# Mutational analysis of a nanobody designed against NPr

The target is the bacterial phosphocarrier protein NPr.

Target sequence: MQSFEYSITDDLGIHARPAGMLVRLAMNYKSEQTIARKDNSAPVSLKRIFTVMGLGVKCGDSVIISAEGEDEEQAINALQDFFRQSL

Starting nanobody (VHH) sequence, numbered sequentially along the chain: QVQLVESGGGVVQPGRSLRLSCAASGFTIYDFENGWYRQAPGKQRELVASIAAGSDDTNYADSVKGRFTISRDNSKNTMYLQMNSLKPEDTAVYYCATWVYTSRSQAIYWGQGTQVTVSS

Here is the predicted structure of the unmutated complex.
């Protein structure tokens, strides 16, 4: 399992457009990928857009992204790049 | 064109049941992730339940677990929300939603909403 923490800089947080792009990116990998709020929320699958949006992540909130599986290294690198570019 | 039409809302007493329907047209409901949201007066819209694209894997808000059930009837291209043991705090406008995407575009489509009122 690999993971990283990220603090959201987008003024609207993880809203519908970046959420959809994030979930579609996650769908390219076989690894199980999760997102959790740093403030102790349970992790949810990054392959479920409504559950991801349901976390209510806002600008300034921190999240923990994890990937576990055969392609976890490729998945975590792609996810990290996406967050840095889009969130 | 994608359309979602909710029905089945109404006024009921606490402890009673309602079944909401969401008829989909313009796409196959099973192929995409579906969900039910609700919005109470003065509050933000919140996820109630969702069901995965291409499977029966579901997710529920803690406040409705064990009471509500999301399902689909693929032959009718319709999603359902069975709401049992209704409480006054379940009072809201309920919206169905589907995330539809292609290789280059995506959008969340919403129904018009159906009012559910639980009061004695």
């Amino acid at each position: 399992m690999q993971s990283f923490e990220y603090s959201i800089t987008d003024d609207l947080g993880i809203h519908a457009r970046p959420a959809g792009m994030l979930v579609r990116l996650a769908m390219n990998y076989k690894s199980e990928q999760t997102i959790a709020r740093k403030d102790n929320s349970a992790p949810v699958s990054l392959k479920r857009i409504f559950t991801v949006m349901g976390l209510g992540v806002k600008c300034g909130d921190s999240v923990i992204i994890s990937a576990e599986g055969e392609d976890e290294e490729q998945a975590i690198n792609a996810l990290q790049d996406f967050f840095r570019q889009s969130l | 064109q994608v359309q979602l039409v909710e029905s089945g809302g109404g006024v009921v007493q606490p402890g009673r049941s309602l079944r909401l329907s969401c008829a989909a047209s313009g796409f196959t409901i099973y192929d995409f992730e579906n969900g039910w949201y609700r919005q109470a007066p003065g509050k933000q819209r919140e996820l109630v339940a969702s069901i995965a694209a291409g499977s029966d894997d579901t997710n529920y808000a803690d406040s409705v677990k064990g009471r509500f059930t999301i399902s689909r009837d693929n032959s009718k291209n319709t999603m359902y929300l069975q709401m049992n043991s209704l409480k006054p705090e379940d009072t809201a406008v309920y919206y169905c939603a589907t995330w539809v995407y292609t290789s280059r575009s995506q959008a969340i489509y919403w129904g018009q909403g159906t009012q559910v009122t639980v009061s004695s």

Every structure and effect reported here comes from a computed prediction of the complex rather than a measurement.

## 1. G35→Y

Binder G35, in CDR1, lies just within reach of target F50. With tyrosine in its place, the complex is predicted to be far less stable, and the starting design remains the parent. No reliable binding mode emerges. A plausible reason is that glycine leaves room for target F50, which a bulky ring would crowd.

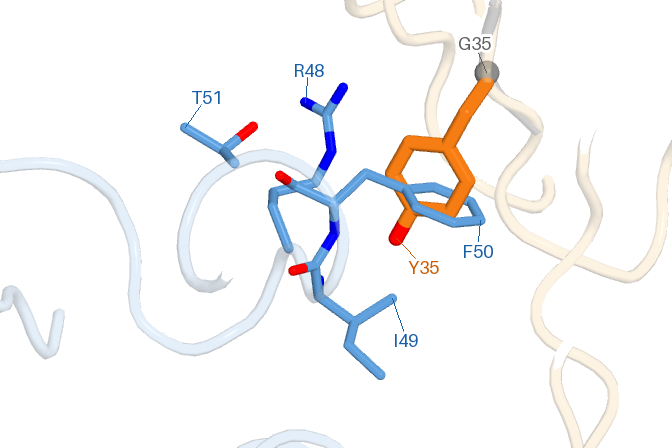
G35→Y superimposed on the parent's pose, with the old residue in gray, the new side chain in orange and target R48, I49, F50 and T51 in blue. These views use one predicted model apiece and draw its polar contacts as dashes; the text follows the consensus of the predictions, so the two can differ.

## 2. N34→D and G54→R

Binder N34 (CDR1) grazes target F50, while binder G54 (CDR2) has no persistent target contact. The prediction for this pair is probably no real difference in affinity, and the parent is kept. Neither new charge finds a partner on the target, which may explain the indifference.

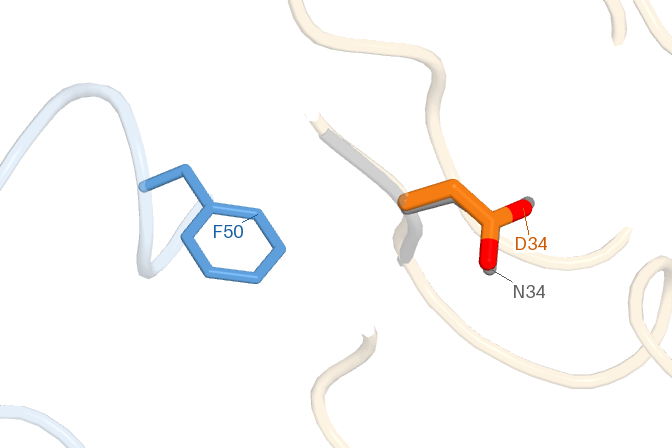
Binder N34→D beside target F50.

## 3. I51→V

Binder I51, in CDR2, makes marginal contact with target R48. The mutation is predicted to be affinity-neutral and is not retained. Valine keeps the same faint contact, suggesting that the extra carbon of isoleucine contributes little.

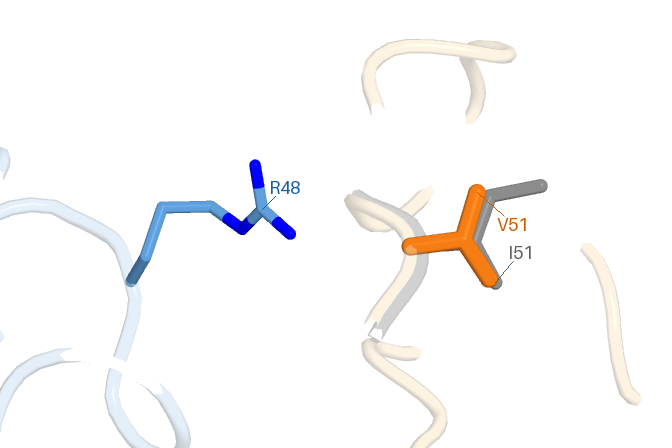
Binder I51→V near target R48.

## 4. D57→E

Binder D57, in CDR2, forms a salt bridge with target R48. If the binder acquires glutamate here, the complex is expected to be about as stable as before, so the parent stands. The longer side chain loses the bridge and only brushes the arginine. This ion pair therefore seems dispensable, perhaps because binder E33 also pairs with target R48.

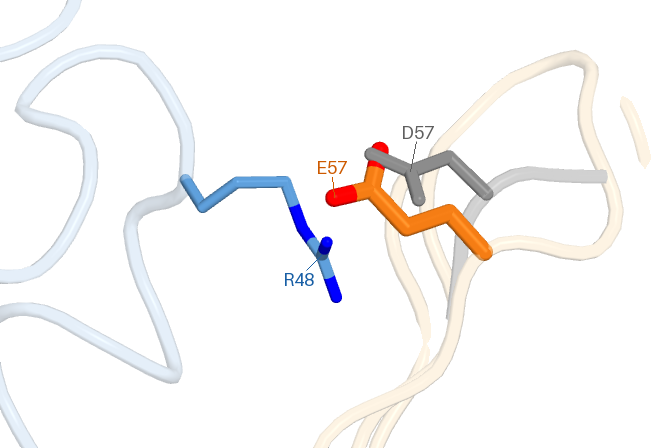
Binder D57→E near target R48.

## 5. E33→M

Binder E33, in CDR1, rests against target R48, I49 and F50, forming a salt bridge with the first and hydrogen bonds to the backbone of the other two. The likely result of methionine is a large loss in predicted affinity, and it is discarded. The variant cannot be placed reliably on the target. Methionine has similar reach but no carboxylate, so the missing charge and hydrogen bonds probably account for the loss.

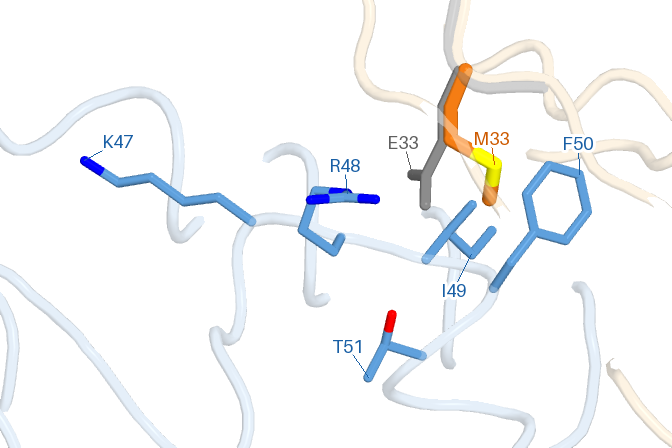
Binder E33→M overlaid on the parent's pose, with target K47, R48, I49, F50 and T51.

## 6. S50→R and R104→P

Binder S50 (CDR2) hydrogen-bonds to target R48, and binder R104 (CDR3) grazes target R24. The pair is predicted to be strongly affinity-reducing and is dropped. The bound arrangement becomes uncertain. A new arginine could crowd and repel target R48, while proline could distort CDR3; the two effects cannot be separated.

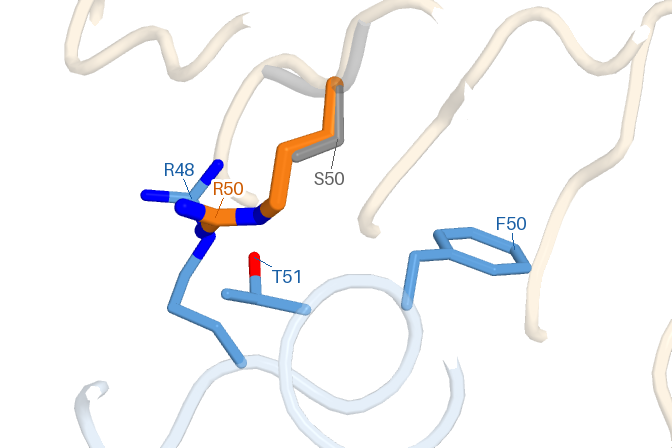
Binder S50→R superimposed on the parent's pose, with target R48, F50 and T51.

## 7. T58→Q and W99→V

Binder T58 (CDR2) scarcely reaches target R48, whereas binder W99 (CDR3) covers target G20, V23, R24, M27, I49 and F50. With both mutations, the modelled complex is far less stable, and the parent is kept. No well-defined pose remains. Valine is probably too small to cover this largely nonpolar helical surface, although T58→Q may contribute.

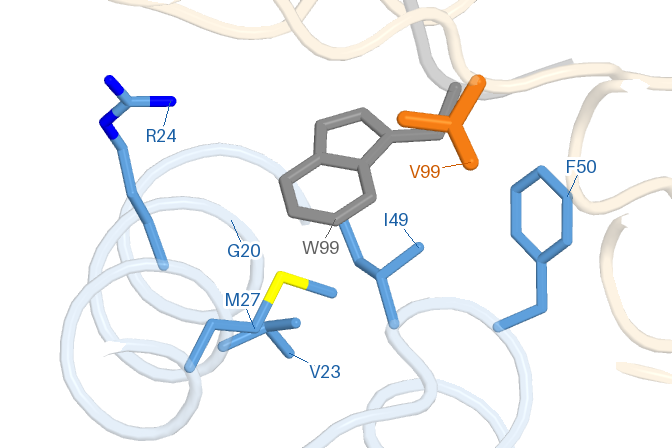
Binder W99→V among target G20, V23, R24, M27, I49 and F50.

## 8. T98→Y

Binder T98, in CDR3, has only a glancing contact with target F50. Tyrosine appears to make no real difference to predicted affinity and is not adopted. Its contact stays marginal, although binder Y37 gains a hydrogen bond to the backbone of target F50. Tolerance of so large a ring suggests that the side chain points away from the interface.

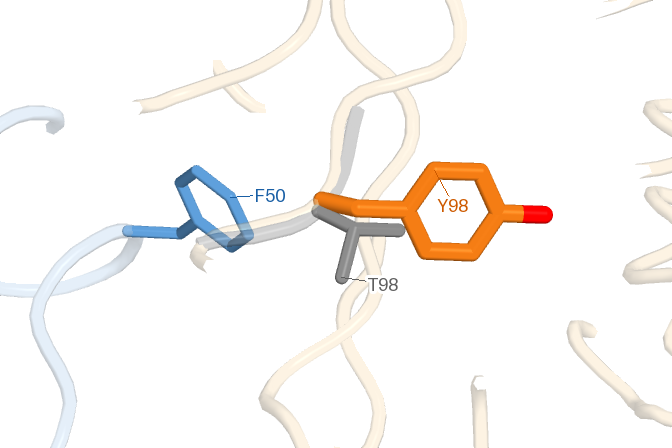
Binder T98→Y near target F50.

## 9. N34→D and A97→L

Binder N34 grazes target F50, and binder A97 (CDR3) sits directly against it. The pair is predicted to be affinity-enhancing, and this variant becomes the parent.

Binder D34 stays peripheral, while L97 keeps the contact with target F50. Binder framework residue Y37 exchanges its packing against that residue for hydrogen bonds to the backbone of target F50 and G54. Leucine plausibly fills the space beside the phenyl ring better than alanine. The neutral result of variant 2, which includes N34→D, fits this reading, but neither mutation is tested alone.

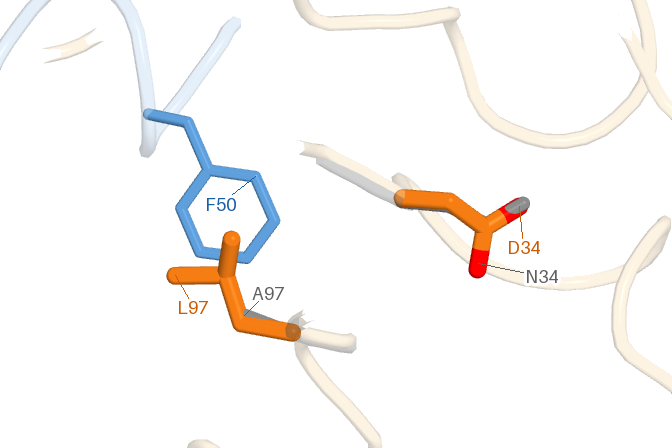
Binder A97→L and N34→D around target F50.

## 10. G35→Y and Y101→H

Binder G35 borders target F50, and binder Y101 (CDR3) lies against target R24 and M27. If both are mutated, the complex is predicted to be far less stable, so the parent stands. The variant has no dependable pose. G35→Y alone is severely damaging in variant 1 and could suffice here, leaving the effect of histidine unknown.

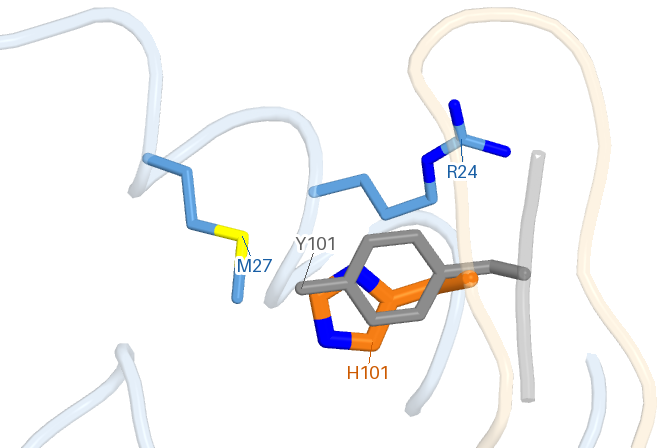
Binder Y101→H overlaid on the parent's pose, with target R24 and M27.

## 11. W99→F

Binder W99 spans target G20, V23, R24, M27, I49 and F50. The prediction for phenylalanine is a gain in affinity, and the mutation is carried forward into a new parent.

The smaller ring keeps target G20, R24, I49 and F50 but releases V23 and M27. Binder Q106 gains a hydrogen bond to the backbone of target G20, and binder E33 no longer packs against target I49. Phenylalanine may preserve a flat hydrophobic face while fitting more easily between the helices, so fit seems to matter more than breadth of contact.

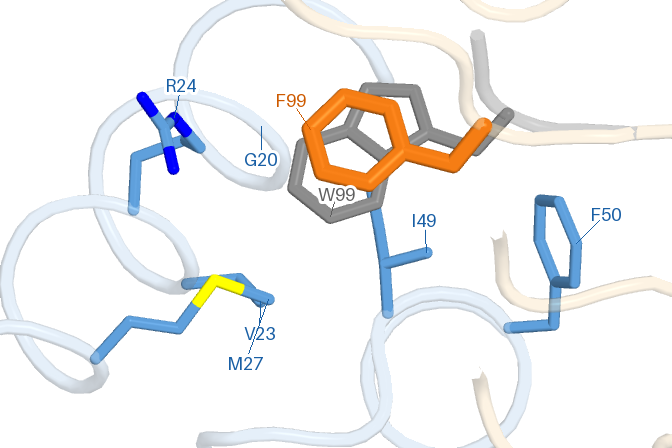
Binder W99→F among target G20, V23, R24, M27, I49 and F50.

## 12. F99→L and I108→Y

Binder F99 contacts target G20, R24, I49 and F50, while binder I108 (CDR3) contacts target A16, I49, F50 and M53. The combination is computed to be strongly affinity-reducing and is rejected. No convincing complex emerges. Leucine may be a poor substitute for the flat ring, tyrosine may overfill position 108, or both.

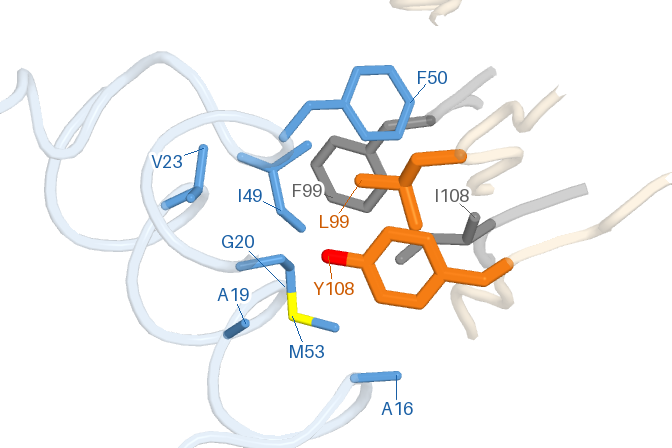
Binder I108→Y and F99→L with target A16, A19, G20, V23, I49, F50 and M53.

## 13. L97→Y and F99→N

Binder L97 and F99 both meet target F50, and the latter also reaches target G20, R24 and I49. With these mutations, the complex is expected to be far less stable, and the parent is kept. The binding mode is unresolved. Asparagine puts a small polar amide on a hydrophobic patch and tyrosine may be too large at position 97, so either could be responsible.

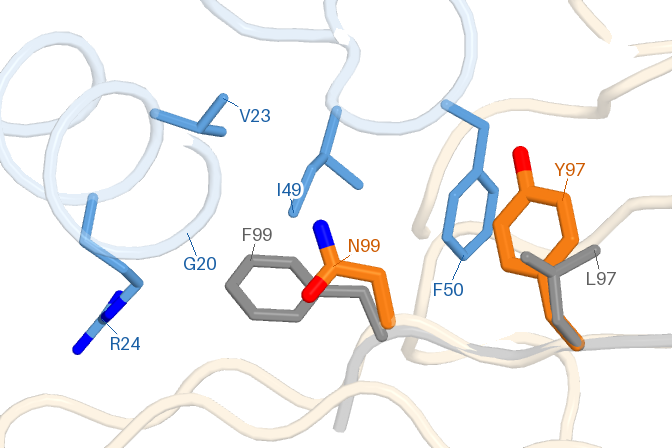
Binder F99→N and L97→Y superimposed on the parent's pose, with target G20, V23, R24, I49 and F50.

## 14. L97→V and F99→I

The same two binder residues flanking target F50 now become β-branched. The probable outcome is a large loss in predicted affinity, and neither mutation is retained. Again the binder cannot be positioned with confidence. Both replacements are nonpolar, so hydrophobicity alone seems insufficient. All the variants so far without a ring at position 99 fare badly, though each carries a second mutation.

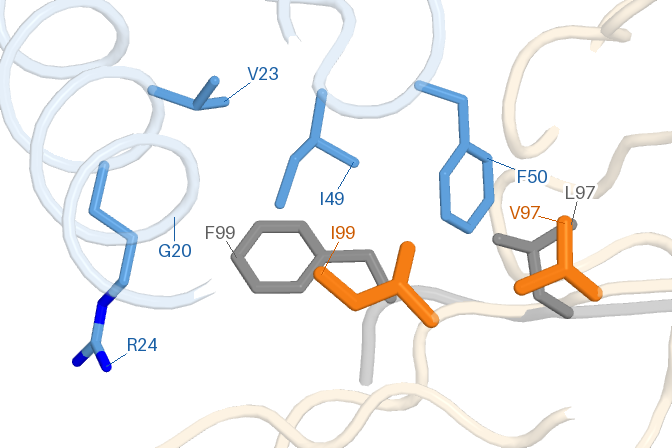
Binder F99→I and L97→V with target G20, V23, R24, I49 and F50.

## 15. S103→N and Q106→T

In CDR3, binder S103 brushes target R24, and binder Q106 hydrogen-bonds to the backbone of target G20. The pair is predicted to be strongly affinity-reducing and is dropped.

Binder N103 makes a backbone hydrogen bond to target R24, and binder T106 leans on the same arginine, but the bond to target G20 disappears. Threonine may be too short to reach that glycine, although these modest contact changes do not fully explain so large a loss.

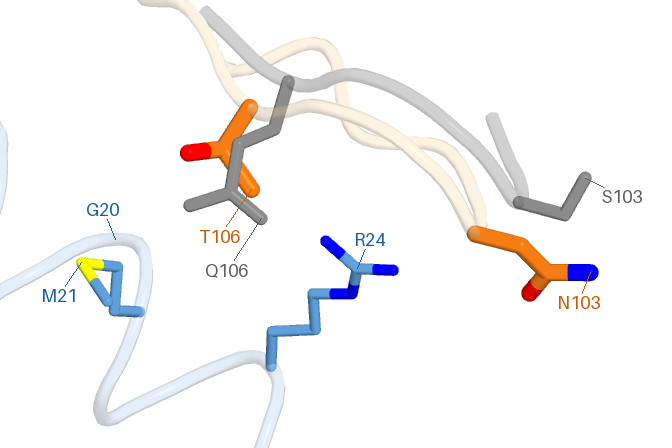
Binder Q106→T and S103→N near target G20, M21 and R24.

## 16. R104→T and I108→V

In the parent, binder R104 has no lasting target contact, while binder I108 touches target A16, I49, F50 and M53. With both mutations, the complex is predicted to be more stable, and this variant becomes the parent.

Binder T104 remains clear of the target, and V108 keeps only target A16 and F50. Elsewhere, binder Q44 gains a hydrogen bond to target K58, and binder F99 reaches target V23. Binder Q106 loses its hydrogen bond to target G20 but gains packing against target R24. The smaller valine may let neighbouring residues settle, while removing the binder arginine may ease repulsion from target R24. Neither mutation can be credited alone.

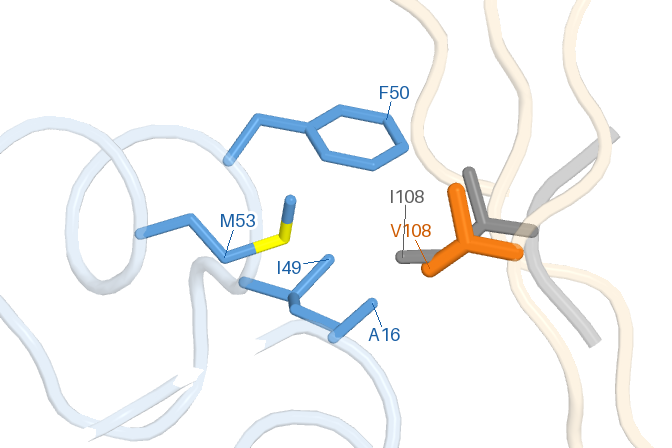
Binder I108→V with target A16, I49, F50 and M53.

## 17. E33→D and I51→E

Binder E33 pairs with target R48 and hydrogen-bonds to the backbone of target I49 and F50; binder I51 only skims the arginine. The prediction is a probable loss in affinity, so the parent stands.

Binder D33 keeps the salt bridge and the bond to target I49 but loses the bond to target F50. Binder E51 makes no sustained contact, and binder S50 and D57 lose their polar links to target R48. Aspartate may be too short to complete the network, or the added charge may disturb CDR2.

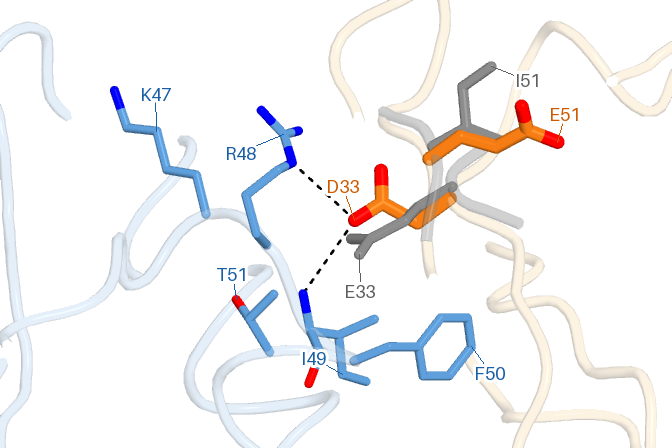
Binder E33→D and I51→E with target K47, R48, I49, F50 and T51.

## 18. Y101→L

Binder Y101 rests on target R24 and M27. Leucine is predicted to be affinity-reducing and is not adopted. It touches the same residues, and binder S105 and Q106 gain hydrogen bonds to target R24, but binder F99 loses its contact with that arginine. An aromatic ring probably suits the guanidinium group and the methionine sulfur better, and the added bonds apparently do not compensate.

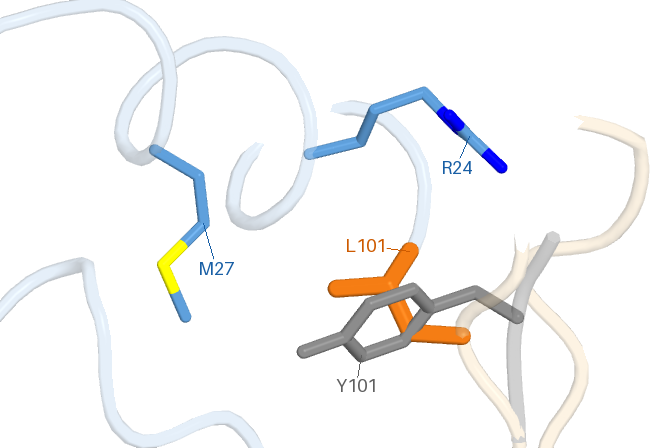
Binder Y101→L against target R24 and M27.

## 19. L97→V and Q106→Y

Binder L97 abuts target F50, and binder Q106 lies against target G20 and R24. If the binder acquires both mutations, the modelled complex is far less stable, and the parent is kept.

Binder V97 still meets target F50, while binder Y106 contacts target G20 and M21. Binder Y37 regains packing against target F50, but hydrogen bonds from binder E33, Y37 and Q44 to target F50, G54 and K58, respectively, are lost. Such scattered changes suggest a shift of the whole binder, which either mutation could cause.

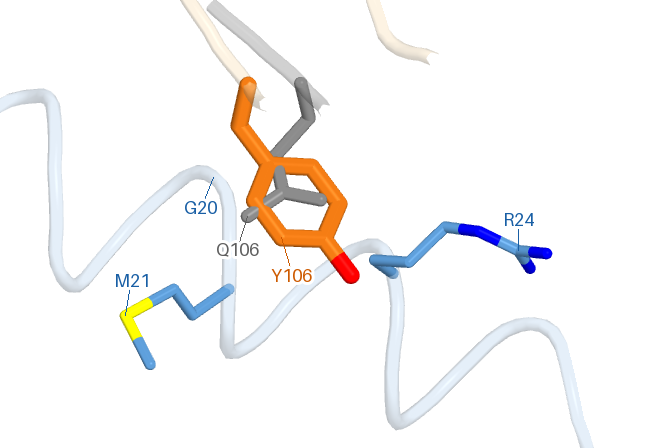
Binder Q106→Y near target G20, M21 and R24.

## Final design and target preferences

The best design is variant 16, which carries N34→D, A97→L, W99→F, R104→T and I108→V. It is predicted to bind far better than the starting design, and its interface is modelled with confidence.

Final sequence: QVQLVESGGGVVQPGRSLRLSCAASGFTIYDFEDGWYRQAPGKQRELVASIAAGSDDTNYADSVKGRFTISRDNSKNTMYLQMNSLKPEDTAVYYCLTFVYTSTSQAVYWGQGTQVTVSS

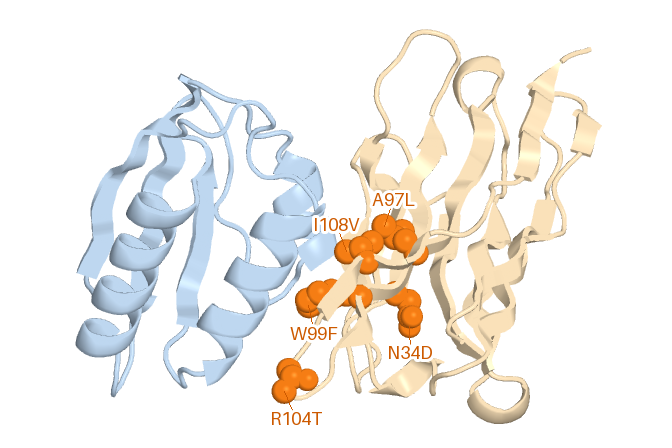
The final complex, with the target in pale blue, the binder in pale orange and side chains that differ from the start as orange spheres.

The predictions favor a closely fitted hydrophobic surround for target F50, supplied by binder L47, L97, F99 and V108, with glycine kept at position 35. Position 99 appears to need an aromatic ring, and phenylalanine outperforms tryptophan. At binder position 101, tyrosine suits target R24 and M27 better than leucine.

They also favor glutamate at binder position 33, where it engages both target R48 and the backbone of target I49 and F50. Binder S50, Y37 and Q44 add hydrogen bonds, whereas the salt bridge from binder D57 seems optional. Glutamine appears preferable at binder position 106, facing target G20 and R24, although its replacements are tested only in pairs.

The clearest changes to avoid in the binder are a bulky ring at position 35 and loss of the carboxylate at 33. Paired mutations also argue, less directly, against arginine at 50, nonaromatic residues at 99, valine at 97 and tyrosine at 97 or 108. Overall, the predictions favor side chains sized to the space around target F50 over those that simply touch more of the target.